# Side-chain substitutions in a nanobody against a glyoxalase-like protein

The target was a glyoxalase-like domain-containing protein from Gammaproteobacteria. The site lay mostly on strands and loops, where aliphatic, aromatic and proline side chains mixed with polar and charged ones.

Target sequence: MSGPAQFGVIVYTANPAGLAHFYLELFDMVELKSTPELVSLGKEGLNIVLHSPPQGIEFTSPGPVKAFITVASIRDSKSRAEQLGGTALEGEWSNPIFKVANILDPENNPIQLREFI

Starting nanobody: QVQLQESGGGLVQAGGSLRLSCAASGRTSNIYIMGWYRQAPGKERELVATIGAKDIINYADSVRGRFTIARDNAKNTVYLQMNSLNPEDTAVYYCNAKSLGGGPFGVYRYWGQGTQVTVSS

Computed backbone of the complex, before any changes:
Amino acid sequence: MSGPAQFGVIVYTANPAGLAHFYLELFDMVELKSTPELVSLGKEGLNIVLHSPPQGIEFTSPGPVKAFITVASIRDSKSRAEQLGGTALEGEWSNPIFKVANILDPENNPIQLREFI
Amino acid sequence: QVQLQESGGGLVQAGGSLRLSCAASGRTSNIYIMGWYRQAPGKERELVATIGAKDIINYADSVRGRFTIARDNAKNTVYLQMNSLNPEDTAVYYCNAKSLGGGPFGVYRYWGQGTQVTVSS
């Protein structure tokens, strides 16, 4: 299970360590690498890489991409997200297989939470 | 549907100030970021300032320290206070809102019609 990540997303942030703390604590991720310019987190074969922005590039957040992460309980995760500096958004939707809801991380990046029924 | 209406643009001499307003109407409860972009003649539209959940604010480097964004949630309105204006600030200023809509999908983006700001030297 060693080696560079093969699947993941990069989240650009001026504060990789600070933003990584949110994902670590909320989603029980594992820190795989930490430098001043990036923190790489892993869970179940997915990596989330919090990375300082490239020099001279300006990002408008959020972009069109929205991550989803399965959790044990949407309600508990929303409450925990608020405690960790994120924002729980109103609304919950379902199909026969799972429920979904939206939160924002501390930098207003949207995340879909999923909970299996 | 969200509608955005800008106001407060105009002609001003260099060194002067203007305050732009953007009122949001319609289904505004799911708006989580509002902000201002601008487009000068012959240039691409660029970010000026945004204000989001938990009052997280971002400014373009070119306006930091001169412009201030603020929000009145009771009125669903954002303001852009523009001080120390120079001719390079001349542009059409557009209000923008981002919303997670009434469903589980996507981010919806809404634009106003724009308001002209002209700074003469």

All structures and outcomes here were computed, and none was confirmed by experiment. Each design was built on, and compared with, the best one so far, called the template. Substitutions always refer to the nanobody, and numbering runs sequentially along each chain rather than following an antibody scheme.

## 1. Gly52Ala/Pro104Gly

In CDR2, Gly52 grazed target Asn108. In CDR3, Pro104 rested against target Trp93 and made backbone hydrogen bonds to target Lys66 and Gln112.

Predicted affinity was lower, and the nanobody could not be placed reliably. Glycine may have loosened a loop that proline had stiffened, or the added methyl at 52 may have crowded the target.

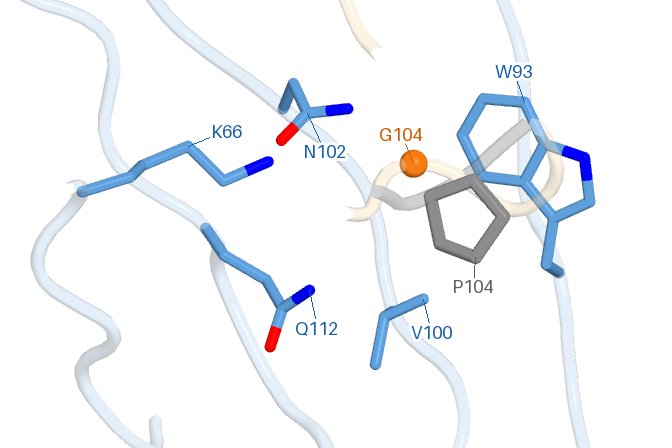
Pro104Gly near target Lys66, Trp93 and Gln112, with the old side chain gray, the new one orange and target residues blue. The close-ups each come from a single predicted structure, whose polar contacts are dashed; the discussion ignores those that don't recur across predictions.

## 2. Ile33Ala/Tyr108Glu

Ile33 in CDR1 lightly touched target Ser61, Pro62 and Asn108, while Tyr108 in CDR3 had no consistent partner on the target.

This design was less likely to bind, by the model, and its position was uncertain. Trimming the isoleucine may have removed useful packing, but such faint contacts explained little.

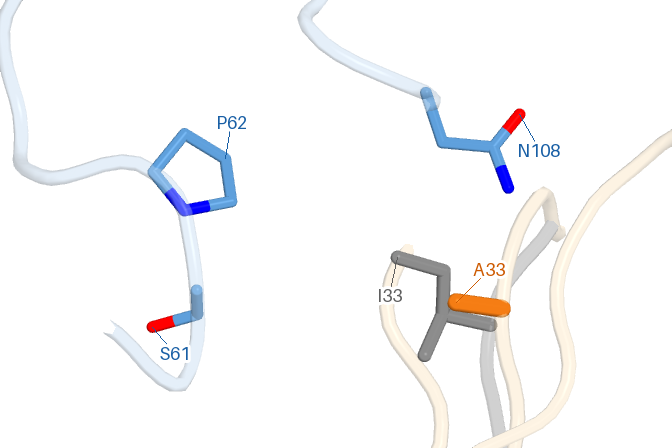
Ile33Ala beside target Ser61, Pro62 and Asn108.

## 3. Tyr32Asp/Gly103Tyr

Tyr32 in CDR1 lay against target Leu104, and Gly103 in CDR3 brushed target Trp93 and Asn102.

Predicted binding was weaker, with no dependable arrangement of the complex. A carboxylate is costly to bury beside a leucine, which made the aspartate a plausible cause.

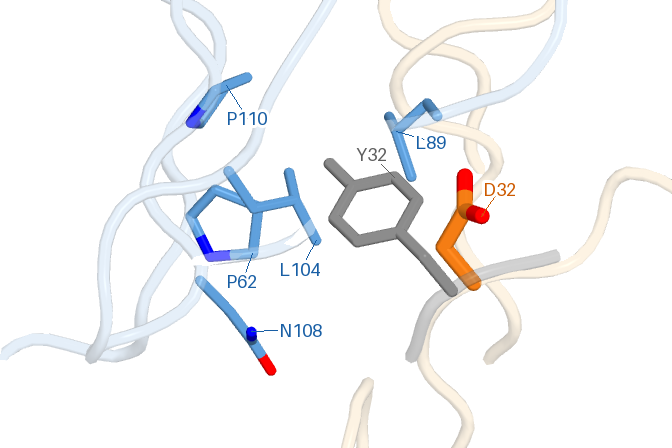
Tyr32Asp among target Pro62, Leu89, Leu104 and Pro110.

## 4. Lys54Asn/Gly102Ile

Lys54 in CDR2 formed a salt bridge with target Glu82 and leaned on target Thr87. Gly102 in CDR3 just reached target Trp93.

The design was expected to be a weaker binder, and its placement was unresolved. Neutral asparagine cannot form a salt bridge, and a branched residue at 102 may also have strained the loop.

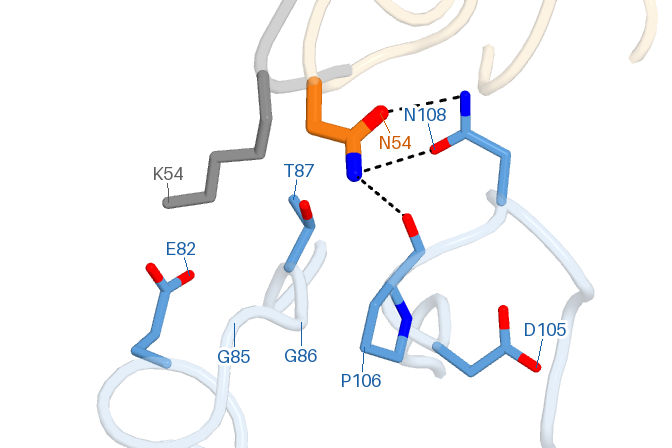
Lys54Asn near target Glu82, Thr87 and Asn108.

## 5. Gly102Trp/Gly103Phe

Both CDR3 glycines skimmed target Trp93, and Gly103 also approached target Asn102.

Predicted affinity was about the same, so the starting nanobody remained the template. Trp102 made a backbone hydrogen bond to target Trp93, and Phe103 packed against that residue. Binder Lys98 gained a hydrogen bond to the backbone of target Pro62, and binder Val107 met target Pro64. The loop could evidently accommodate large rings, but the added contacts brought no net benefit.

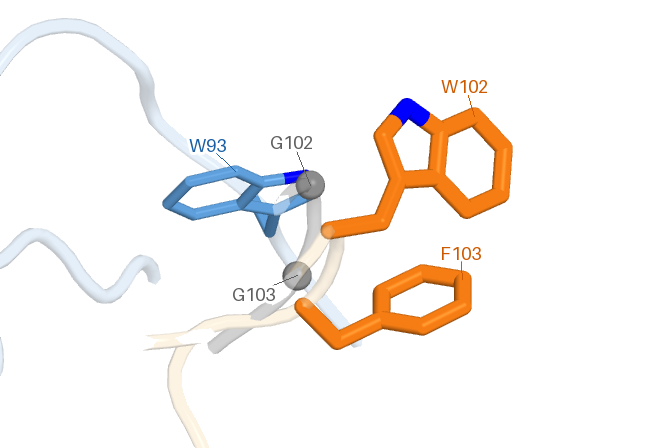
Gly102Trp/Gly103Phe beside target Trp93.

## 6. Tyr32Lys/Gly103Ile

In the template, Tyr32 contacted target Leu104, and Gly103 sat at the edge of target Trp93 and Asn102.

Predicted binding was much weaker, and no reliable complex emerged. As with aspartate, a charge at 32 probably suited the nonpolar patch poorly, although isoleucine at 103 could also have restricted the backbone.

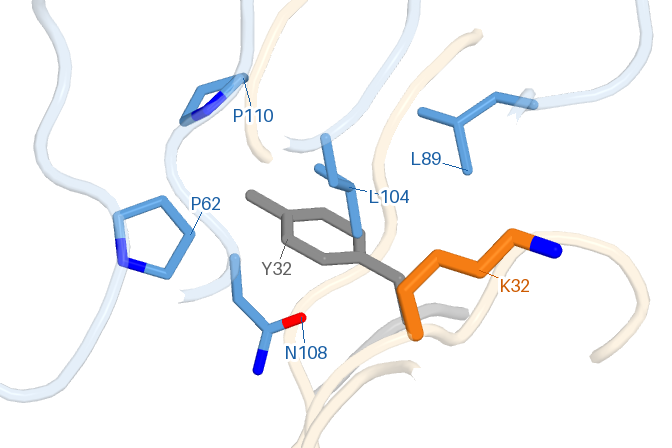
Tyr32Lys among target Pro62, Leu89, Leu104 and Pro110.

## 7. Lys98Leu/Val107Ile

These CDR3 residues made only glancing contacts: Lys98 with target Thr60, Ser61 and Pro62, and Val107 with target Gly63 and Pro110.

Predicted affinity was higher, and this design became the template. Leu98 settled against target Pro62, while Ile107 lightly touched target Pro62, Gly63, Val65 and Pro110. A proline ring likely suited leucine better than a charged lysine, though neither substitution was tested alone.

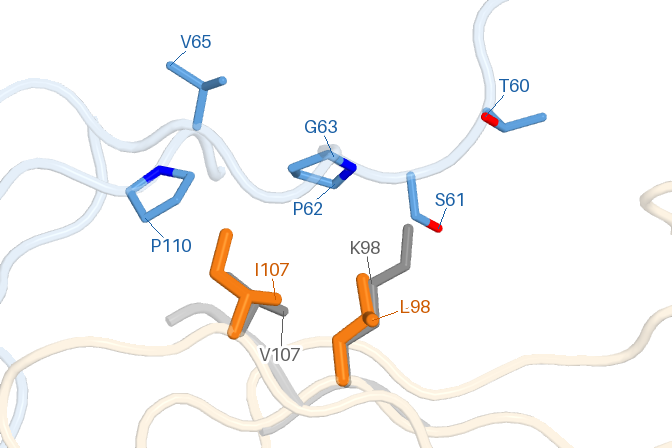
Lys98Leu/Val107Ile near target Pro62, Gly63, Val65 and Pro110.

## 8. Tyr32Leu/Leu98Phe

Tyr32 rested on target Leu104, and Leu98 on target Pro62.

Predicted binding was essentially unchanged, and the template was kept. Phe98 still met target Pro62, while Leu32 contacted target Leu89 instead. Elsewhere, packing was gained with target Thr60 and Asn108, but binder Ile56 left target Glu107 and binder Leu100 left target Leu89. These exchanges may have cancelled out.

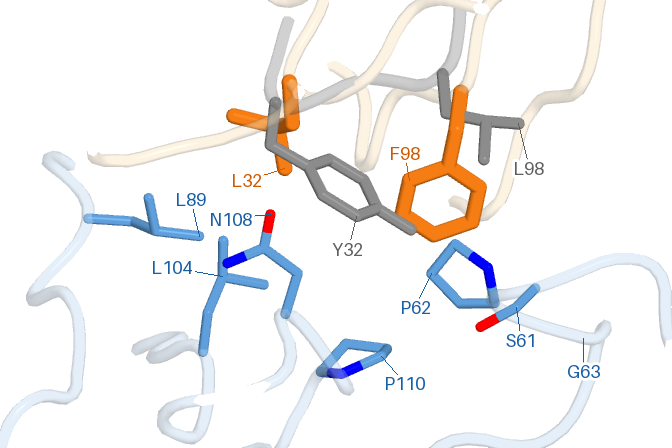
Tyr32Leu/Leu98Phe with target Pro62, Leu89 and Leu104.

## 9. Gly52Arg/Ile107Val

Gly52 lay just within reach of target Asn108, and Ile107 skirted target Pro62, Gly63, Val65 and Pro110.

By the model, this design was far less likely to bind, and it had no well-defined position. Because the starting nanobody had tolerated valine at 107, the bulky, charged arginine was the likelier cause.

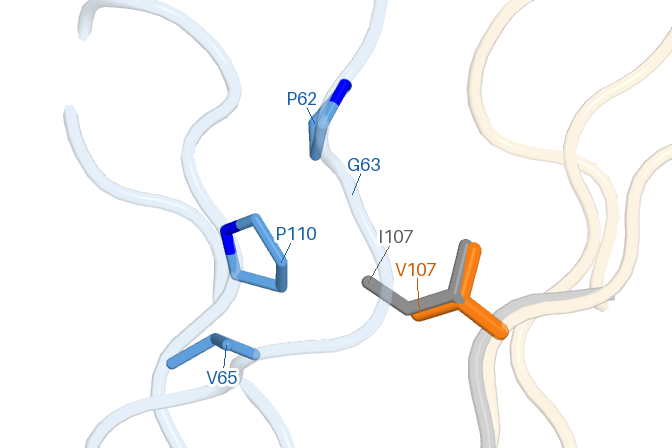
Ile107Val laid onto the template's pose, near target Pro62, Gly63, Val65 and Pro110.

## 10. Ala53Val/Lys54Gly

Both CDR2 residues lay against target Thr87. Ala53 also made a backbone hydrogen bond to target Asn108, and Lys54 paired with target Glu82.

Predicted affinity was lower. Val53 kept alanine's contacts and reached target Leu104, and binder Ser29 gained a hydrogen bond to target Glu90, but Gly54 made no lasting contact. Losing the lysine's salt bridge and packing probably outweighed the gains.

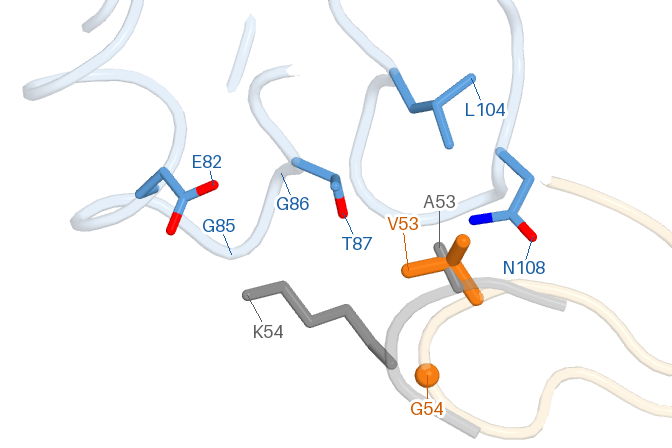
Ala53Val/Lys54Gly near target Glu82, Thr87, Leu104 and Asn108.

## 11. Tyr32Phe/Pro104Leu

Tyr32 sat against target Leu104, while the backbone of binder Pro104 hydrogen-bonded to target Lys66 and Gln112.

The design was expected to be a stronger binder and became the template. Phe32 nestled among target Pro62, Leu104 and Pro110, a nonpolar patch that may have preferred a ring without a hydroxyl. Binder Leu104 traded proline's hydrogen bonds for packing against target Val100, and the backbone of binder Gly103 bonded to target Gln112. Binder Ile56 gained contact with target Asn108, while binder Leu100 lost target Leu89. Either substitution could have driven the improvement.

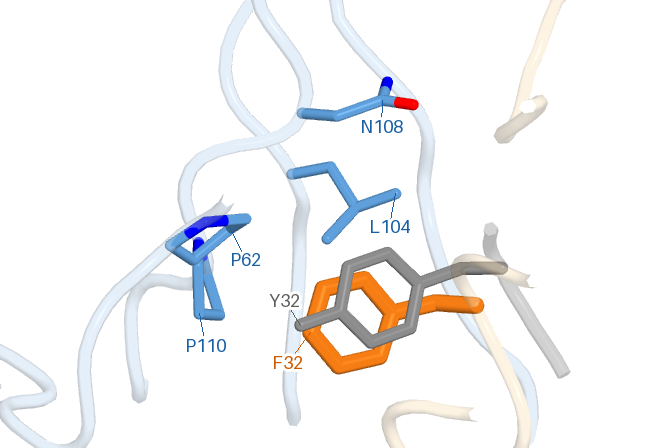
Tyr32Phe among target Pro62, Leu104, Asn108 and Pro110.

## 12. Thr50Ser/Gly52Tyr

In CDR2, Thr50 made marginal contact with target Thr60, as did Gly52 with target Asn108.

Predicted binding was far weaker, and the model settled on no trustworthy arrangement. Together with the alanine and arginine designs, this suggested little room for a side chain at 52, although each had carried a second substitution.

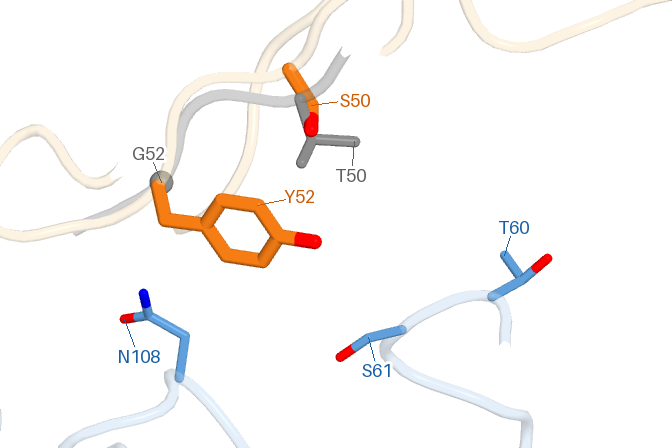
Thr50Ser/Gly52Tyr beside target Thr60, Ser61 and Asn108.

## 13. Phe32Tyr/Lys54Tyr

Phe32 contacted target Pro62, Leu104 and Pro110, and Lys54 engaged target Glu82 and Thr87.

Predicted affinity was much lower, with the nanobody's position left uncertain. The design returned a hydroxyl to the nonpolar patch and removed the charge facing the glutamate, and both may have contributed.

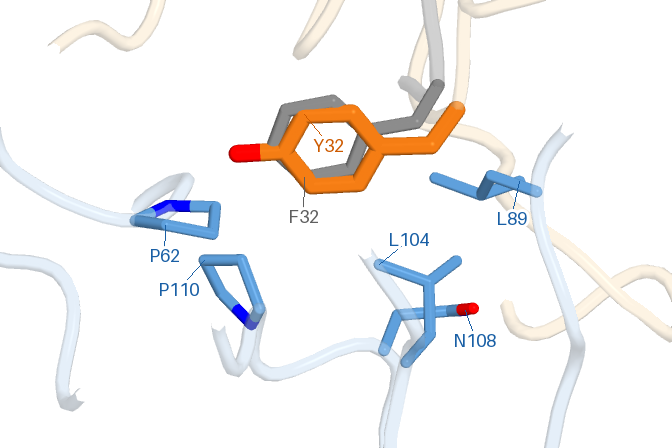
Phe32Tyr among target Pro62, Leu89, Leu104 and Pro110.

## 14. Ile56Leu/Leu104Phe

Ile56 in CDR2 lay along target Glu107 and Asn108, and binder Leu104 touched target Val100.

Predicted binding was stronger, making this the new template. Leu56 kept the same partners, whereas Phe104 spread across target Trp93, Ser94, Asn95, Phe98 and Val100. Binder Ile33 also closed against target Asn108. The broad ring probably filled this partly aromatic pocket better than leucine, though a contribution from position 56 could not be excluded.

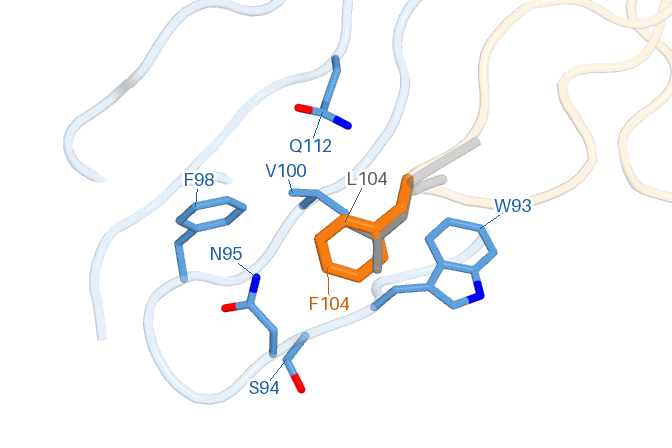
Leu104Phe among target Trp93, Ser94, Asn95, Phe98 and Val100.

## 15. Phe32Leu/Tyr59Trp

In this template, Phe32 pressed against target Leu104 and Pro110, and Tyr59 in CDR2 grazed target Phe59.

The design was expected to be a much weaker binder. Leu32 again shifted to target Leu89, and Trp59 found no stable partner. Binder Tyr37 gained packing with target Thr60, but binder Ile33 lost its packing with target Asn108, and binder Gly103 its backbone bonds to target Lys66 and Gln112. Leucine at 32 had been tolerated in design 8, so either the ring mattered more in this template or the tryptophan may have disturbed the fit.

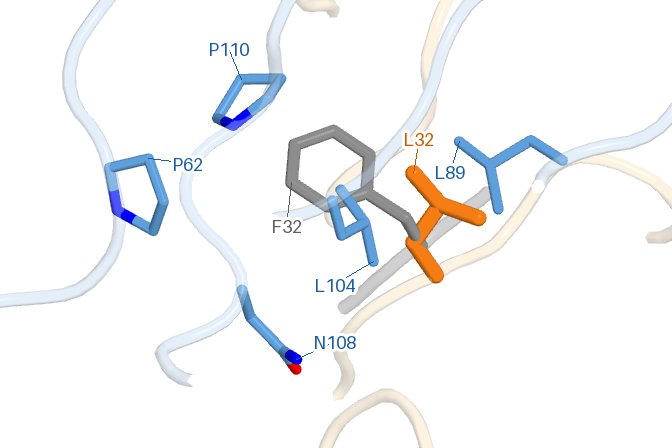
Phe32Leu near target Leu89, Leu104 and Pro110.

## 16. Lys54Asn/Leu98Met

Lys54 bridged to target Glu82 and lay against target Thr87, while Leu98 covered target Pro62.

This design was less likely to bind, by the model. Asn54 hydrogen-bonded to target Thr87, and Met98 stayed on target Pro62. Binder Leu47 lost its packing with target Thr60, and binder Arg109 its hydrogen bond to target Ser61. A neutral hydrogen bond was probably a poor replacement for the salt bridge, though methionine may have shared the blame.

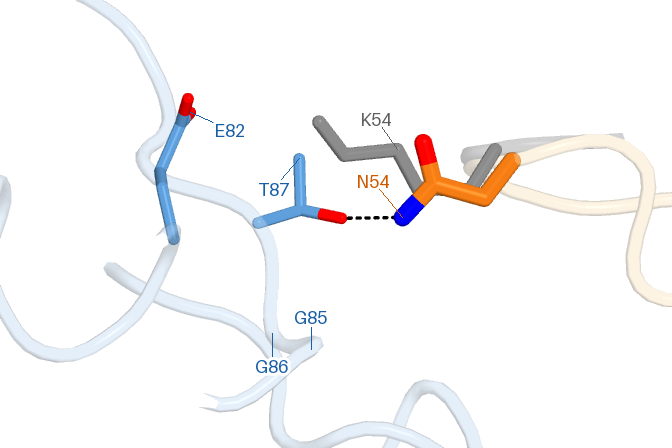
Lys54Asn beside target Glu82, Gly85, Gly86 and Thr87.

## The resulting nanobody and what the target wants

Design 14 was the best overall. It carried Tyr32Phe/Ile56Leu/Lys98Leu/Pro104Phe/Val107Ile, with a confidently modelled interface and much higher predicted affinity than the start.

Final nanobody: QVQLQESGGGLVQAGGSLRLSCAASGRTSNIFIMGWYRQAPGKERELVATIGAKDLINYADSVRGRFTIARDNAKNTVYLQMNSLNPEDTAVYYCNALSLGGGFFGIYRYWGQGTQVTVSS

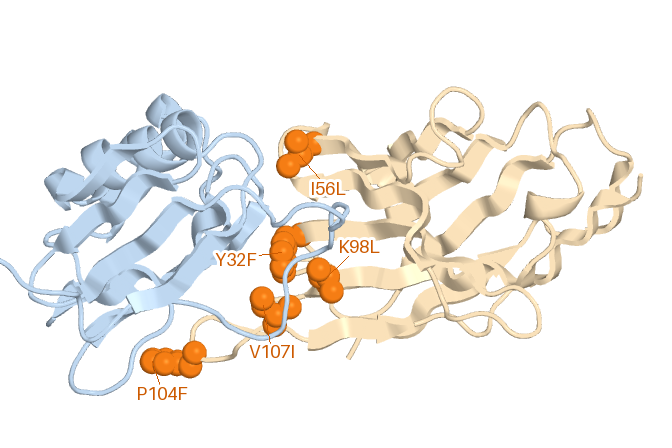
The final complex, with the target pale blue, the nanobody pale orange and side chains that differ from the start as orange spheres.

Substitutions always came in pairs, so preferences at single positions are inferences. The predictions favored nonpolar side chains at three binder positions: phenylalanine at 32 against target Leu104 and Pro110, leucine at 98 on target Pro62, and phenylalanine at 104 among target Trp93, Phe98 and Val100. They also favored keeping binder Lys54 opposite target Glu82. Aliphatic binder residues at 56, 100 and 107 supplied further packing, while backbone hydrogen bonds tied CDR2 to target Asn108 and CDR3 to target Lys66 and Gln112.

The predictions disfavored designs that put a charge at binder position 32, added a side chain at 52 or replaced the lysine at 54. Extra bulk at 102 and 103 was at best neutral, so larger side chains seemed worthwhile only where the target offered a matching nonpolar surface.